The target is a ferritin-like domain-containing protein from Bacillaceae.

Target sequence: MVPPHSLANQQKREQEAQQDDDKIGKVSKREKRDIQKAINDEYTAIQYYTRLAQLAPIEKAKEEILGIRQDEIRHFYQFTKSFYQLSGKYPKLNIFNQQFPNSYRQGLRESIRDETETAPFYFSIASRTNDLRIKRRFTQAAFDEQRHAQILQRLLEELK

Starting minibinder sequence: MSEKLQKLLNAFPEAVMAFARKLDESDDDDDDSVDDSSYQLLANVLTELSKAFVKASIKKFEDD

The two are predicted to dock like this:
């Protein structure tokens, strides 16, 4: 429980710590939180796409969705690597936060929305980091998410 | 809790630990490479875990 005056002191200490980190780049609590969120979002996506692929009515569509899932597994791996490099700790996983599509059409609509919203989030992480490895990983992932939205949109249009 | 799901959950920390040890050994040398047995183990565990969760979820509703 943090009183108001303690909150002001905490903010002051965070500013001083940030100035001390200029030599190794600016690592912030926000960067760590954002990467933690990205890892959990990728984990949730892997679950979601596993079910969506089962619901796919055509083998080619199923294969494309499993390809998207493979990209999400690679993102999870790379983001976990990024989190560990920044903090020396494993990320926390919300393994019980399971979300599954109710139908193929609904699942496609939800996935398109999620991929479209996630891309700018990943670009934001890439733009704020001073770590070139993290910048490269999240930039690539953002482009992957844009391509995933395009694939899913085409699959939805093929359902008429 | 099914034995298959419990085995997957028990293996997940090992996969993450193997990945973490690789990061410590090759932080500067292997930055460009994502390919070895640690990645394959993590990918396999994630895939099988997701299949198990989906199967358990479907079976719960299909019993109606």
């Amino acid at each position: 429980m943090v009183p108001p005056h303690s909150l002001a002191n905490q903010q002051k200490r965070e500013q001083e710590a940030q100035q001390d980190d200029d030599k190794i780049g600016k690592v912030s609590k926000r960067e760590k939180r954002d990467i933690q969120k990205a890892i959990n979002d990728e984990y949730t996506a892997i679950q979601y796409y596993t079910r969506l692929a089962q619901l796919a009515p055509i083998e080619k569509a199923k294969e494309e969705i499993l390809g998207i899932r493979q990209d999400e597994i690679r993102h999870f791996y790379q983001f976990t690597k990024s989190f560990y490099q920044l903090s020396g700790k494993y990320p926390k996983l919300n393994i019980f936060n399971q979300q599954f599509p109710n139908s193929y059409r609904q699942g496609l609509r939800e996935s398109i929305r999620d991929e479209t919203e996630t891309a700018p989030f990943y670009f934001s992480i890439a733009s704020r980091t001073n770590d070139l490895r993290i910048k490269r990983r999240f930039t690539q992932a953002a482009f992957d998410e844009q391509r995933h939205a395009q694939i899913l949109q085409r699959l939805l249009e093929e359902l008429k | 809790m099914s034995e298959k799901l419990q085995k997957l959950l028990n293996a997940f920390p090992e996969a993450v630990m193997a990945f973490a040890r690789k990061l410590d050994e090759s932080d500067d040398d292997d930055d460009d490479s994502v390919d070895d047995s640690s990645y394959q183990l993590l990918a396999n565990v994630l895939t099988e875990l997701s299949k198990a969760f989906v199967k358990a979820s479907i079976k719960k509703f299909e019993d109606d």

All structures and outcomes here are computed rather than measured, so read every effect on binding as a prediction.

What happens if the starting binder, our first reference, changes phenylalanine 19 to aspartate, tyrosine 39 to serine and threonine 47 to glutamine?

Prediction: The design scores far below the reference and has no reliable pose. Binder Phe19, in helix 1, lay against target Tyr77, Thr80 and Lys81, while binder Tyr39, in helix 2, met target Tyr77 and hydrogen-bonded to Gln70. Trading both rings for small polar groups plausibly strips away packing. Binder Thr47 had little contact to lose.

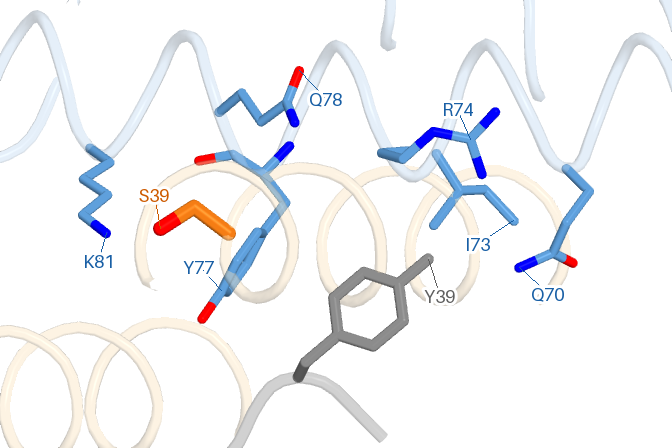
Tyrosine 39 to serine, overlaid on the earlier pose near target Gln70 and Tyr77, with the old side chain gray, the new one orange and target residues blue. The close-ups each come from a single predicted structure, whose polar contacts are dashed; the text goes by what most predictions agree on, which may be fewer bonds.

How does the binder respond to alanine 20 to leucine, tyrosine 39 to phenylalanine and phenylalanine 53 to tyrosine?

Prediction: Predicted binding is improved, and this design becomes the reference. The pose shifts. Binder Ala20 touched target Tyr84 and Tyr90, whereas Leu20 rests on Phe76, Tyr77 and Thr80, a surface suited to a larger nonpolar group. Binder Phe39 gives up the hydrogen bond and lies against target Ile73, Arg74 and Tyr77. Binder position 53 moves from target Gln98 to Gln47 and Phe100. The gain belongs to the substitutions as a set.

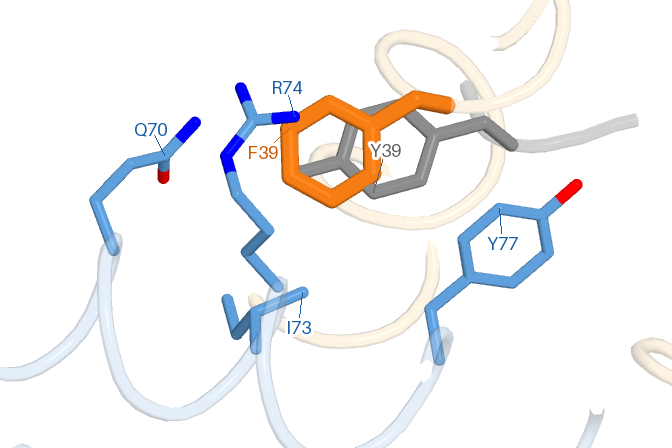
Tyrosine 39 to phenylalanine beside target Ile73, Arg74 and Tyr77.

What follows from leucine 46 to glutamine, valine 54 to glycine and phenylalanine 61 to isoleucine, all in the binder's second helix?

Prediction: Predicted binding is much weaker, and the model cannot place the binder with confidence. Binder Leu46 covered target Ile73 and Phe76, which are poor partners for a polar amide. Binder Val54 nestled among target Gln47, Thr50, Arg51 and Phe100; glycine offers no side chain there and tends to destabilize helices. Binder Phe61 had no consistent partner.

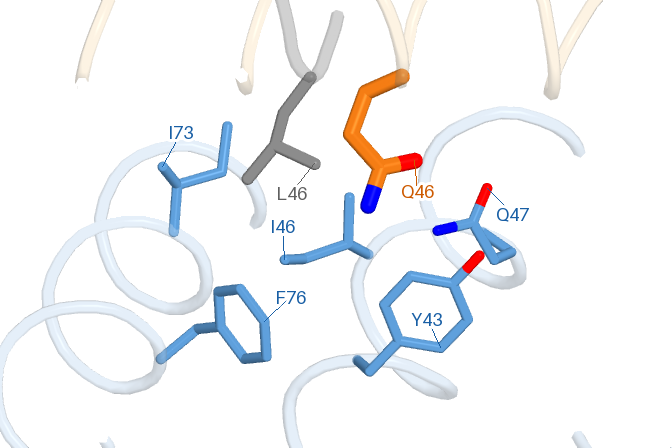
Leucine 46 to glutamine, overlaid on the earlier pose near target Ile73 and Phe76.

What does changing binder phenylalanine 12 to tyrosine do?

Prediction: The design comes out behind in the prediction. Binder Phe12, in helix 1, only grazed target Tyr43, and Tyr12 has no lasting contact. Binder Ser50 gains a hydrogen bond to target Thr50, but those from binder Gln6 to target Asn97 and binder Thr47 to target Arg69 disappear. The added hydroxyl may act indirectly, by altering how the helices sit.

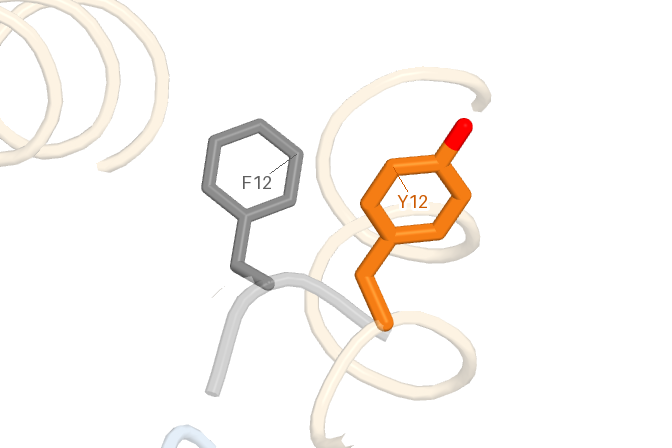
Phenylalanine 12 to tyrosine, with the old binder overlaid on the new pose and no target residue close enough to draw.

How does the binder fare with aspartate 24 to valine, late in helix 1?

Prediction: This substitution is expected to enhance affinity, and the design becomes the reference. Binder Asp24 hydrogen-bonded to target Tyr90. Val24 still touches that ring and adds Tyr77 and Lys81, while binder Met17 moves from target Tyr90 onto Phe76 and Thr80. Nonpolar packing against aromatic rings and a lysine's carbon chain appears to be worth more here than the hydrogen bond.

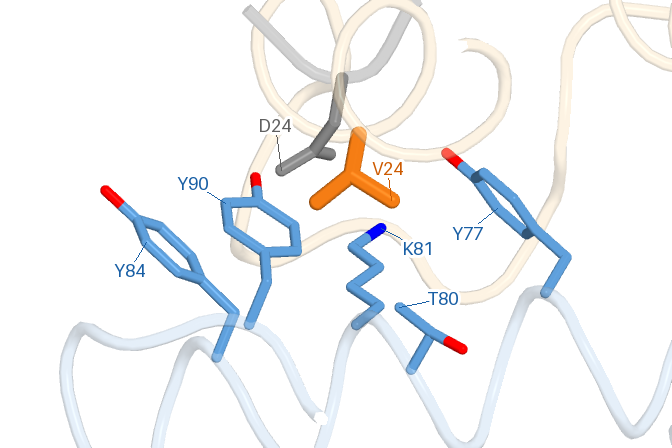
Aspartate 24 to valine among target Tyr77, Lys81 and Tyr90.

With Val24 in place, what comes of the binder substitutions arginine 21 to valine, aspartate 32 to glutamine and tyrosine 53 to leucine?

Prediction: The design scores well below the reference. Binder Asp32, in the loop between the helices, formed salt bridges with target Arg136 and Arg137. Neutral Gln32 cannot, although neighboring Asp31 takes them over. Binder Leu53 keeps target Gln47 but loses Phe100, and binder Val21 preserves the contact with target Tyr90. The lost charge and the lost ring could both contribute.

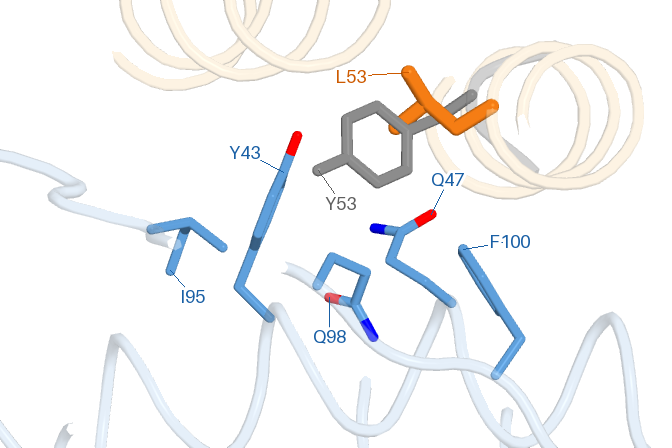
Tyrosine 53 to leucine near target Gln47 and Phe100.

What is the effect of binder lysine 51 to methionine, in helix 2?

Prediction: Predicted binding is essentially unchanged, and the reference stays. Either side chain merely brushes target Thr50, so a more hydrophobic group probably has little to bury. Binder Ser50 loses its hydrogen bond to target Gln47 without evident cost.

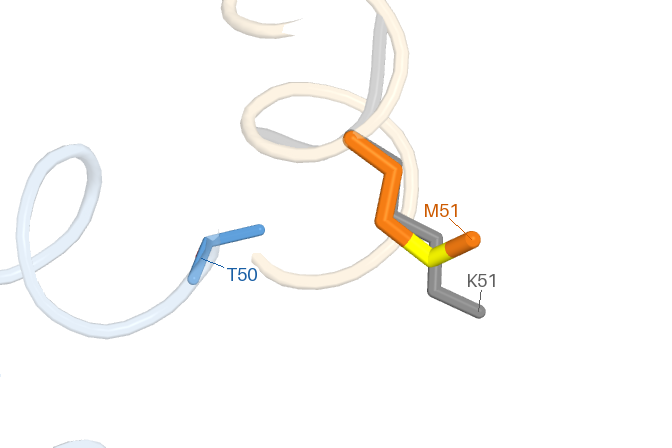
Lysine 51 to methionine beside target Thr50.

What if the binder's first helix takes valine 16 to isoleucine, arginine 21 to histidine and glutamate 25 to valine?

Prediction: Predicted binding is sharply reduced. Binder Ile16 keeps target Tyr43 and Phe76, binder His21 adds a hydrogen bond to target Tyr90, and binder position 25 loses only a faint touch on that ring. These contacts do not explain the drop. The helix may be displaced, since binder Asn10, Pro13 and Val24 part from target Phe96, Tyr43 and Tyr77, respectively.

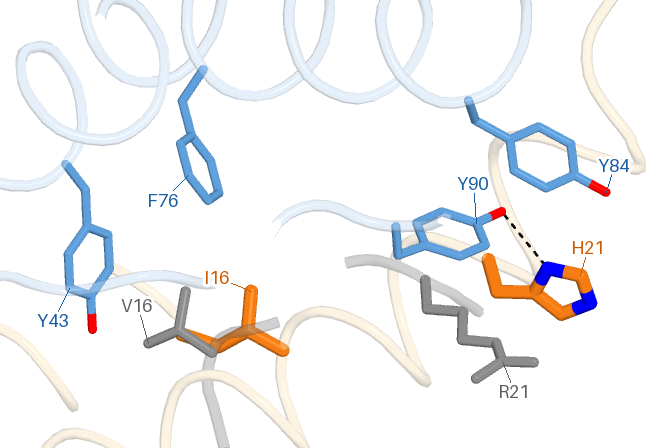
Valine 16 to isoleucine and arginine 21 to histidine, with target Tyr43, Phe76 and Tyr90.

Where does methionine 17 to glutamate, midway along helix 1, leave the binder?

Prediction: It falls far behind in the prediction. Binder Met17 spread across target Phe76, Thr80, Pro91 and Leu93. Glu17 instead lies along target Lys92 and Leu93, hydrogen-bonding to the latter's backbone. A carboxylate is costly to bury, so it probably turns away from the largely hydrophobic patch that methionine filled.

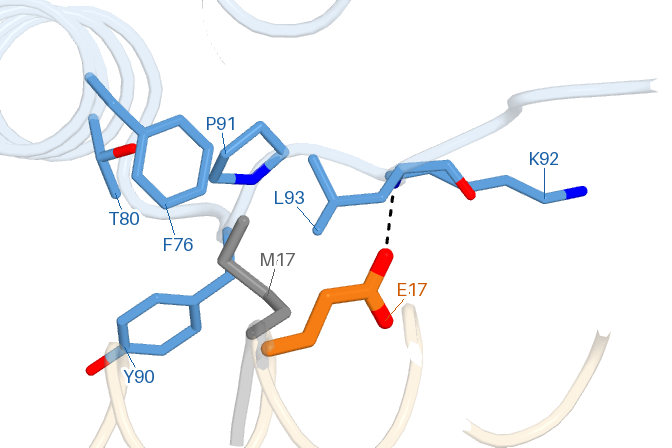
Methionine 17 to glutamate near target Phe76, Thr80, Lys92 and Leu93.

What happens when binder position 53 returns to its starting residue, with tyrosine 53 to phenylalanine?

Prediction: Predicted binding is weaker. Binder Phe53 retains target Gln47 and Phe100 and adds Gln98, while binder Asn10 leaves target Phe96 and binder Met17 leaves target Phe76. This isolated comparison favors tyrosine, though the local contacts do not show why its hydroxyl helps.

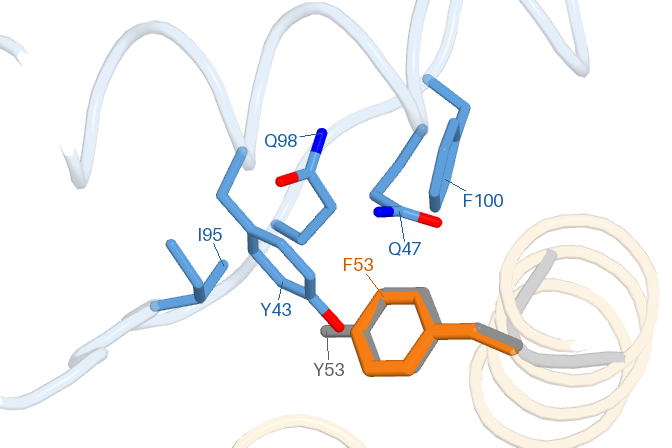
Tyrosine 53 to phenylalanine near target Gln47, Gln98 and Phe100.

How do the binder substitutions aspartate 27 to glutamate, alanine 43 to leucine and serine 50 to aspartate work out?

Prediction: The design scores far below the reference, with no dependable pose. In the loop, binder Asp27 hydrogen-bonded to target Tyr77 and paired with Lys81, a geometry that longer glutamate may miss. In helix 2, binder Ser50 hydrogen-bonded to target Gln47 and Thr50, and binder Ala43 skimmed target Gln70 and Ile73. Larger groups might crowd either spot.

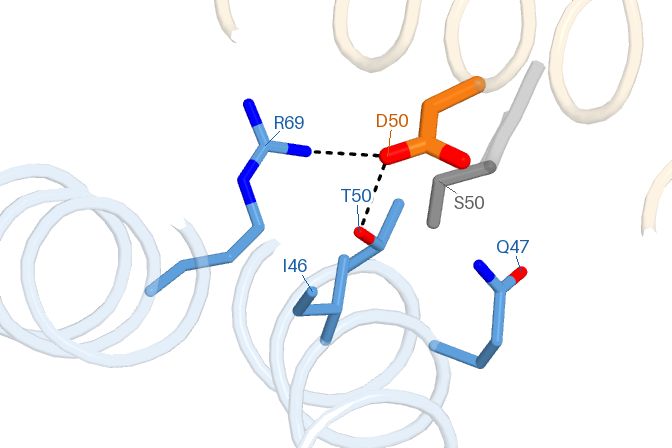
Serine 50 to aspartate among target Gln47, Thr50 and Arg69.

What about methionine 17 to glutamine, leucine 23 to tyrosine and serine 50 to threonine in the binder?

Prediction: Together they are expected to reduce affinity greatly, and the binder's placement is uncertain. Binder Gln17 would bring a polar group to the patch around target Phe76 and Leu93, echoing the glutamate result. Binder Leu23 scarcely reached target Tyr77. Threonine keeps the hydroxyl at binder position 50 but adds a branch that may fit poorly.

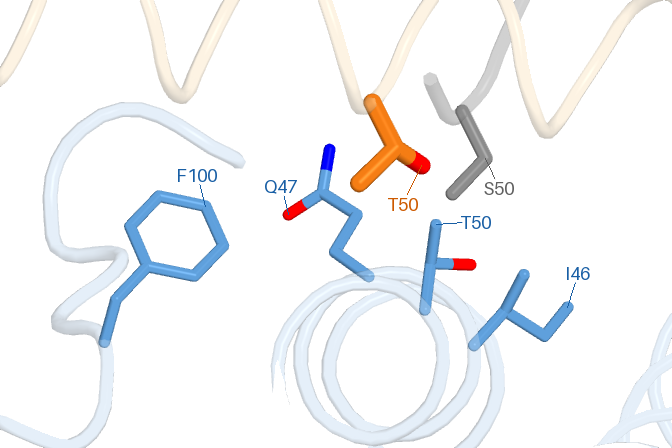
Serine 50 to threonine near target Gln47 and Thr50.

What results from changing binder arginine 21 to methionine, valine 24 to isoleucine and valine 54 to alanine?

Prediction: Predicted binding is much weaker. Binder Met21 adds target Tyr84 to Tyr90, and binder Ile24 exchanges target Tyr90 for Thr80. The clearest loss is at binder Ala54, which no longer holds target Gln47, Thr50, Arg51 or Phe100. Leaving that hollow unfilled is a plausible cause, though not an isolated one.

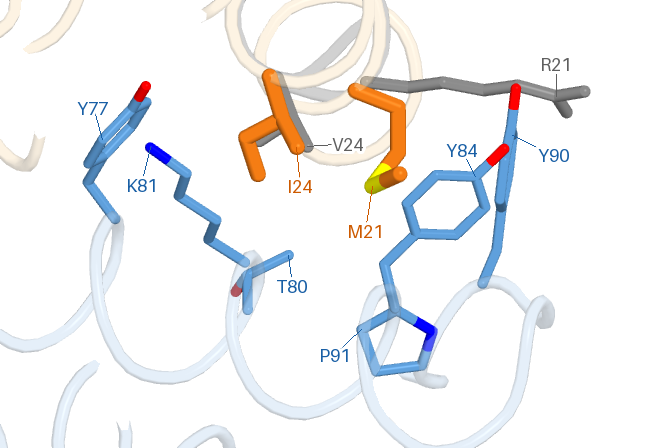
Valine 24 to isoleucine and arginine 21 to methionine near target Tyr77, Thr80, Tyr84 and Tyr90.

How does the binder's second helix handle phenylalanine 39 to leucine, serine 50 to lysine and tyrosine 53 to proline?

Prediction: The design comes out far behind in the prediction and lacks a trustworthy pose. Binder Phe39 rested on target Gln70, Ile73 and Arg74. Binder Lys50 would put a long, positive chain where serine sufficed, near target Arg69. Proline at binder position 53 removes the ring that met target Phe100 and is likely to kink the helix.

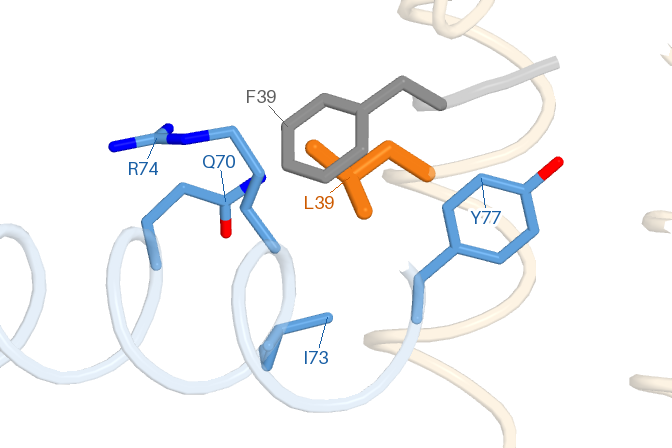
Phenylalanine 39 to leucine beside target Gln70, Ile73 and Arg74.

What do glutamine 6 to arginine, glutamate 25 to glutamine and alanine 43 to lysine do for the binder?

Prediction: Predicted binding is reduced. Binder Arg6, early in helix 1, loses a light contact with target Asn97, binder Gln25 still grazes target Tyr90, and binder Lys43 leans on target Gln70. Binder Met17 also slips off target Phe76. Each substitution makes the binder more positive, which may suit this arginine-bearing surface poorly.

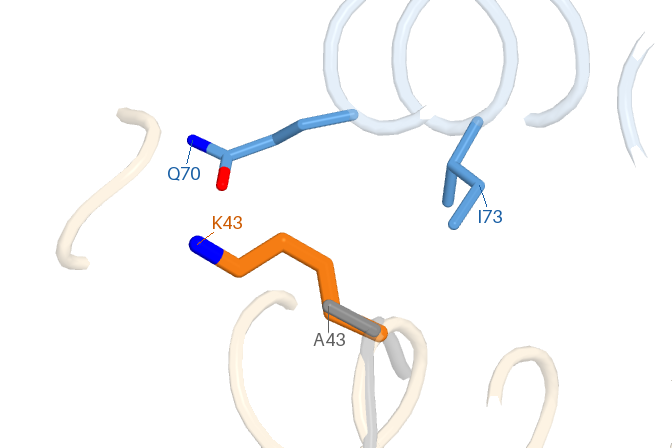
Alanine 43 to lysine near target Gln70 and Ile73.

What if the binder combines aspartate 31 to asparagine, aspartate 32 to serine and serine 50 to aspartate?

Prediction: The design scores well below the reference. Both loop positions lose their contacts, including binder Asp32's salt bridges to target Arg136 and Arg137. Binder Asp30 takes these over at the expense of its bridge to target Arg133. Binder Asp50 pairs with target Arg69 but no longer hydrogen-bonds to target Thr50. The new ion pairs apparently do not make up for the losses.

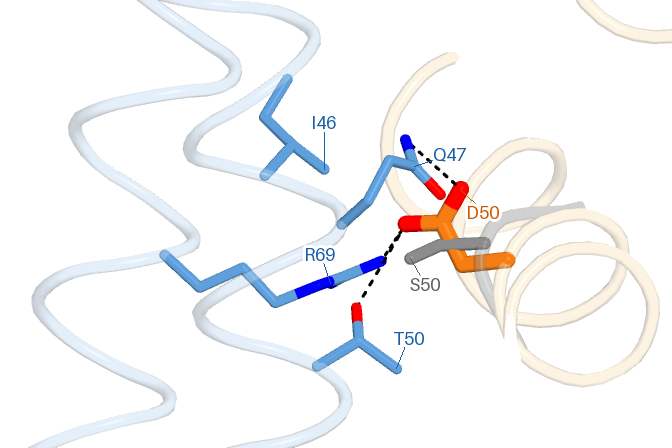
Serine 50 to aspartate with target Gln47, Thr50 and Arg69.

How does the binder do with valine 24 to tyrosine, aspartate 29 to tyrosine and valine 54 to tryptophan?

Prediction: Predicted binding is greatly reduced, and no convincing pose emerges. Both binder valines were already well surrounded, Val24 by target Tyr77, Lys81 and Tyr90, and Val54 by target Thr50, Phe100 and their neighbors. Large rings may overfill these sites. Replacing binder Asp29, which made a backbone hydrogen bond with target Gln85, also removes a loop charge.

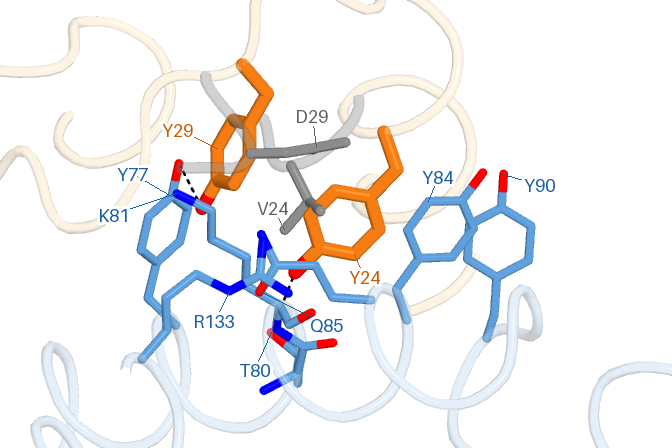
Valine 24 to tyrosine and aspartate 29 to tyrosine near target Tyr77, Lys81, Gln85 and Tyr90.

What comes of the binder substitutions glutamate 25 to glutamine, phenylalanine 39 to aspartate and phenylalanine 61 to lysine?

Prediction: Predicted binding is stronger, and this design becomes the reference. Near the end of helix 2, binder Lys61 hydrogen-bonds to target Asn102, where phenylalanine had no stable partner. Binder Asp39 gives up the packing on target Gln70, Ile73 and Arg74, so a ring there appears dispensable. Binder Gln25 stays marginal, and binder Leu23 settles onto target Tyr77. No substitution can be credited alone.

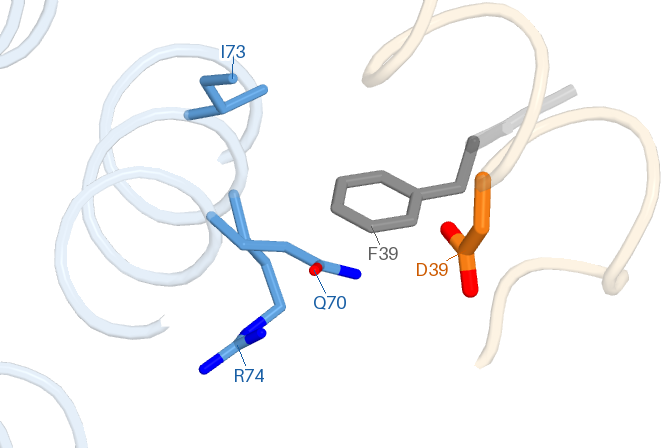
Phenylalanine 39 to aspartate near target Gln70, Ile73 and Arg74.

This design is the best overall, scoring far above the start with a confidently modeled interface. It carries Leu20, Val24, Gln25, Asp39, Tyr53 and Lys61.

Final sequence: MSEKLQKLLNAFPEAVMAFLRKLVQSDDDDDDSVDDSSDQLLANVLTELSKAYVKASIKKKEDD

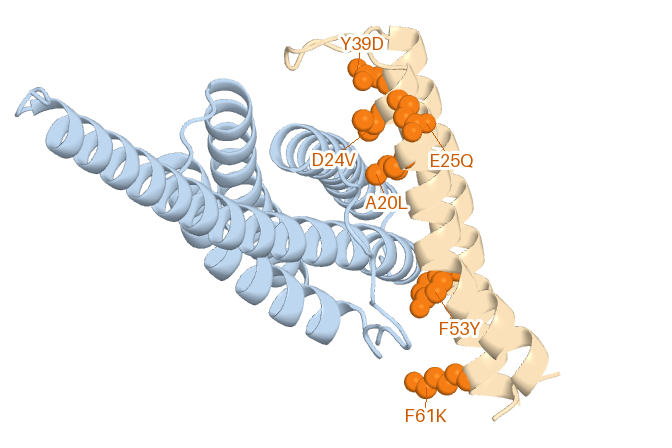
The final complex, with the target pale blue, the binder pale orange and side chains that differ from the start as orange spheres.

The predictions favor medium-sized nonpolar side chains at binder positions 16, 17, 20, 24, 42 and 46, covering the target surface formed by Tyr43, Ile73, Phe76, Tyr77, Thr80, Tyr90 and Leu93. Single substitutions best support methionine over glutamate at 17, valine over aspartate at 24, tyrosine over phenylalanine at 53 and phenylalanine over tyrosine at 12.

Combined substitutions suggest, less firmly, keeping binder Ser50 and Val54 against target Gln47, Thr50 and Phe100, and an acidic binder loop facing target Lys81, Arg133, Arg136 and Arg137. Binder positions 39 and 61 can be charged, and 51 accepts lysine or methionine. The predictions argue against polar groups in the hydrophobic patch, shrinking or enlarging binder Val54, proline within helix 2, and giving up close packing for an extra hydrogen bond in that patch.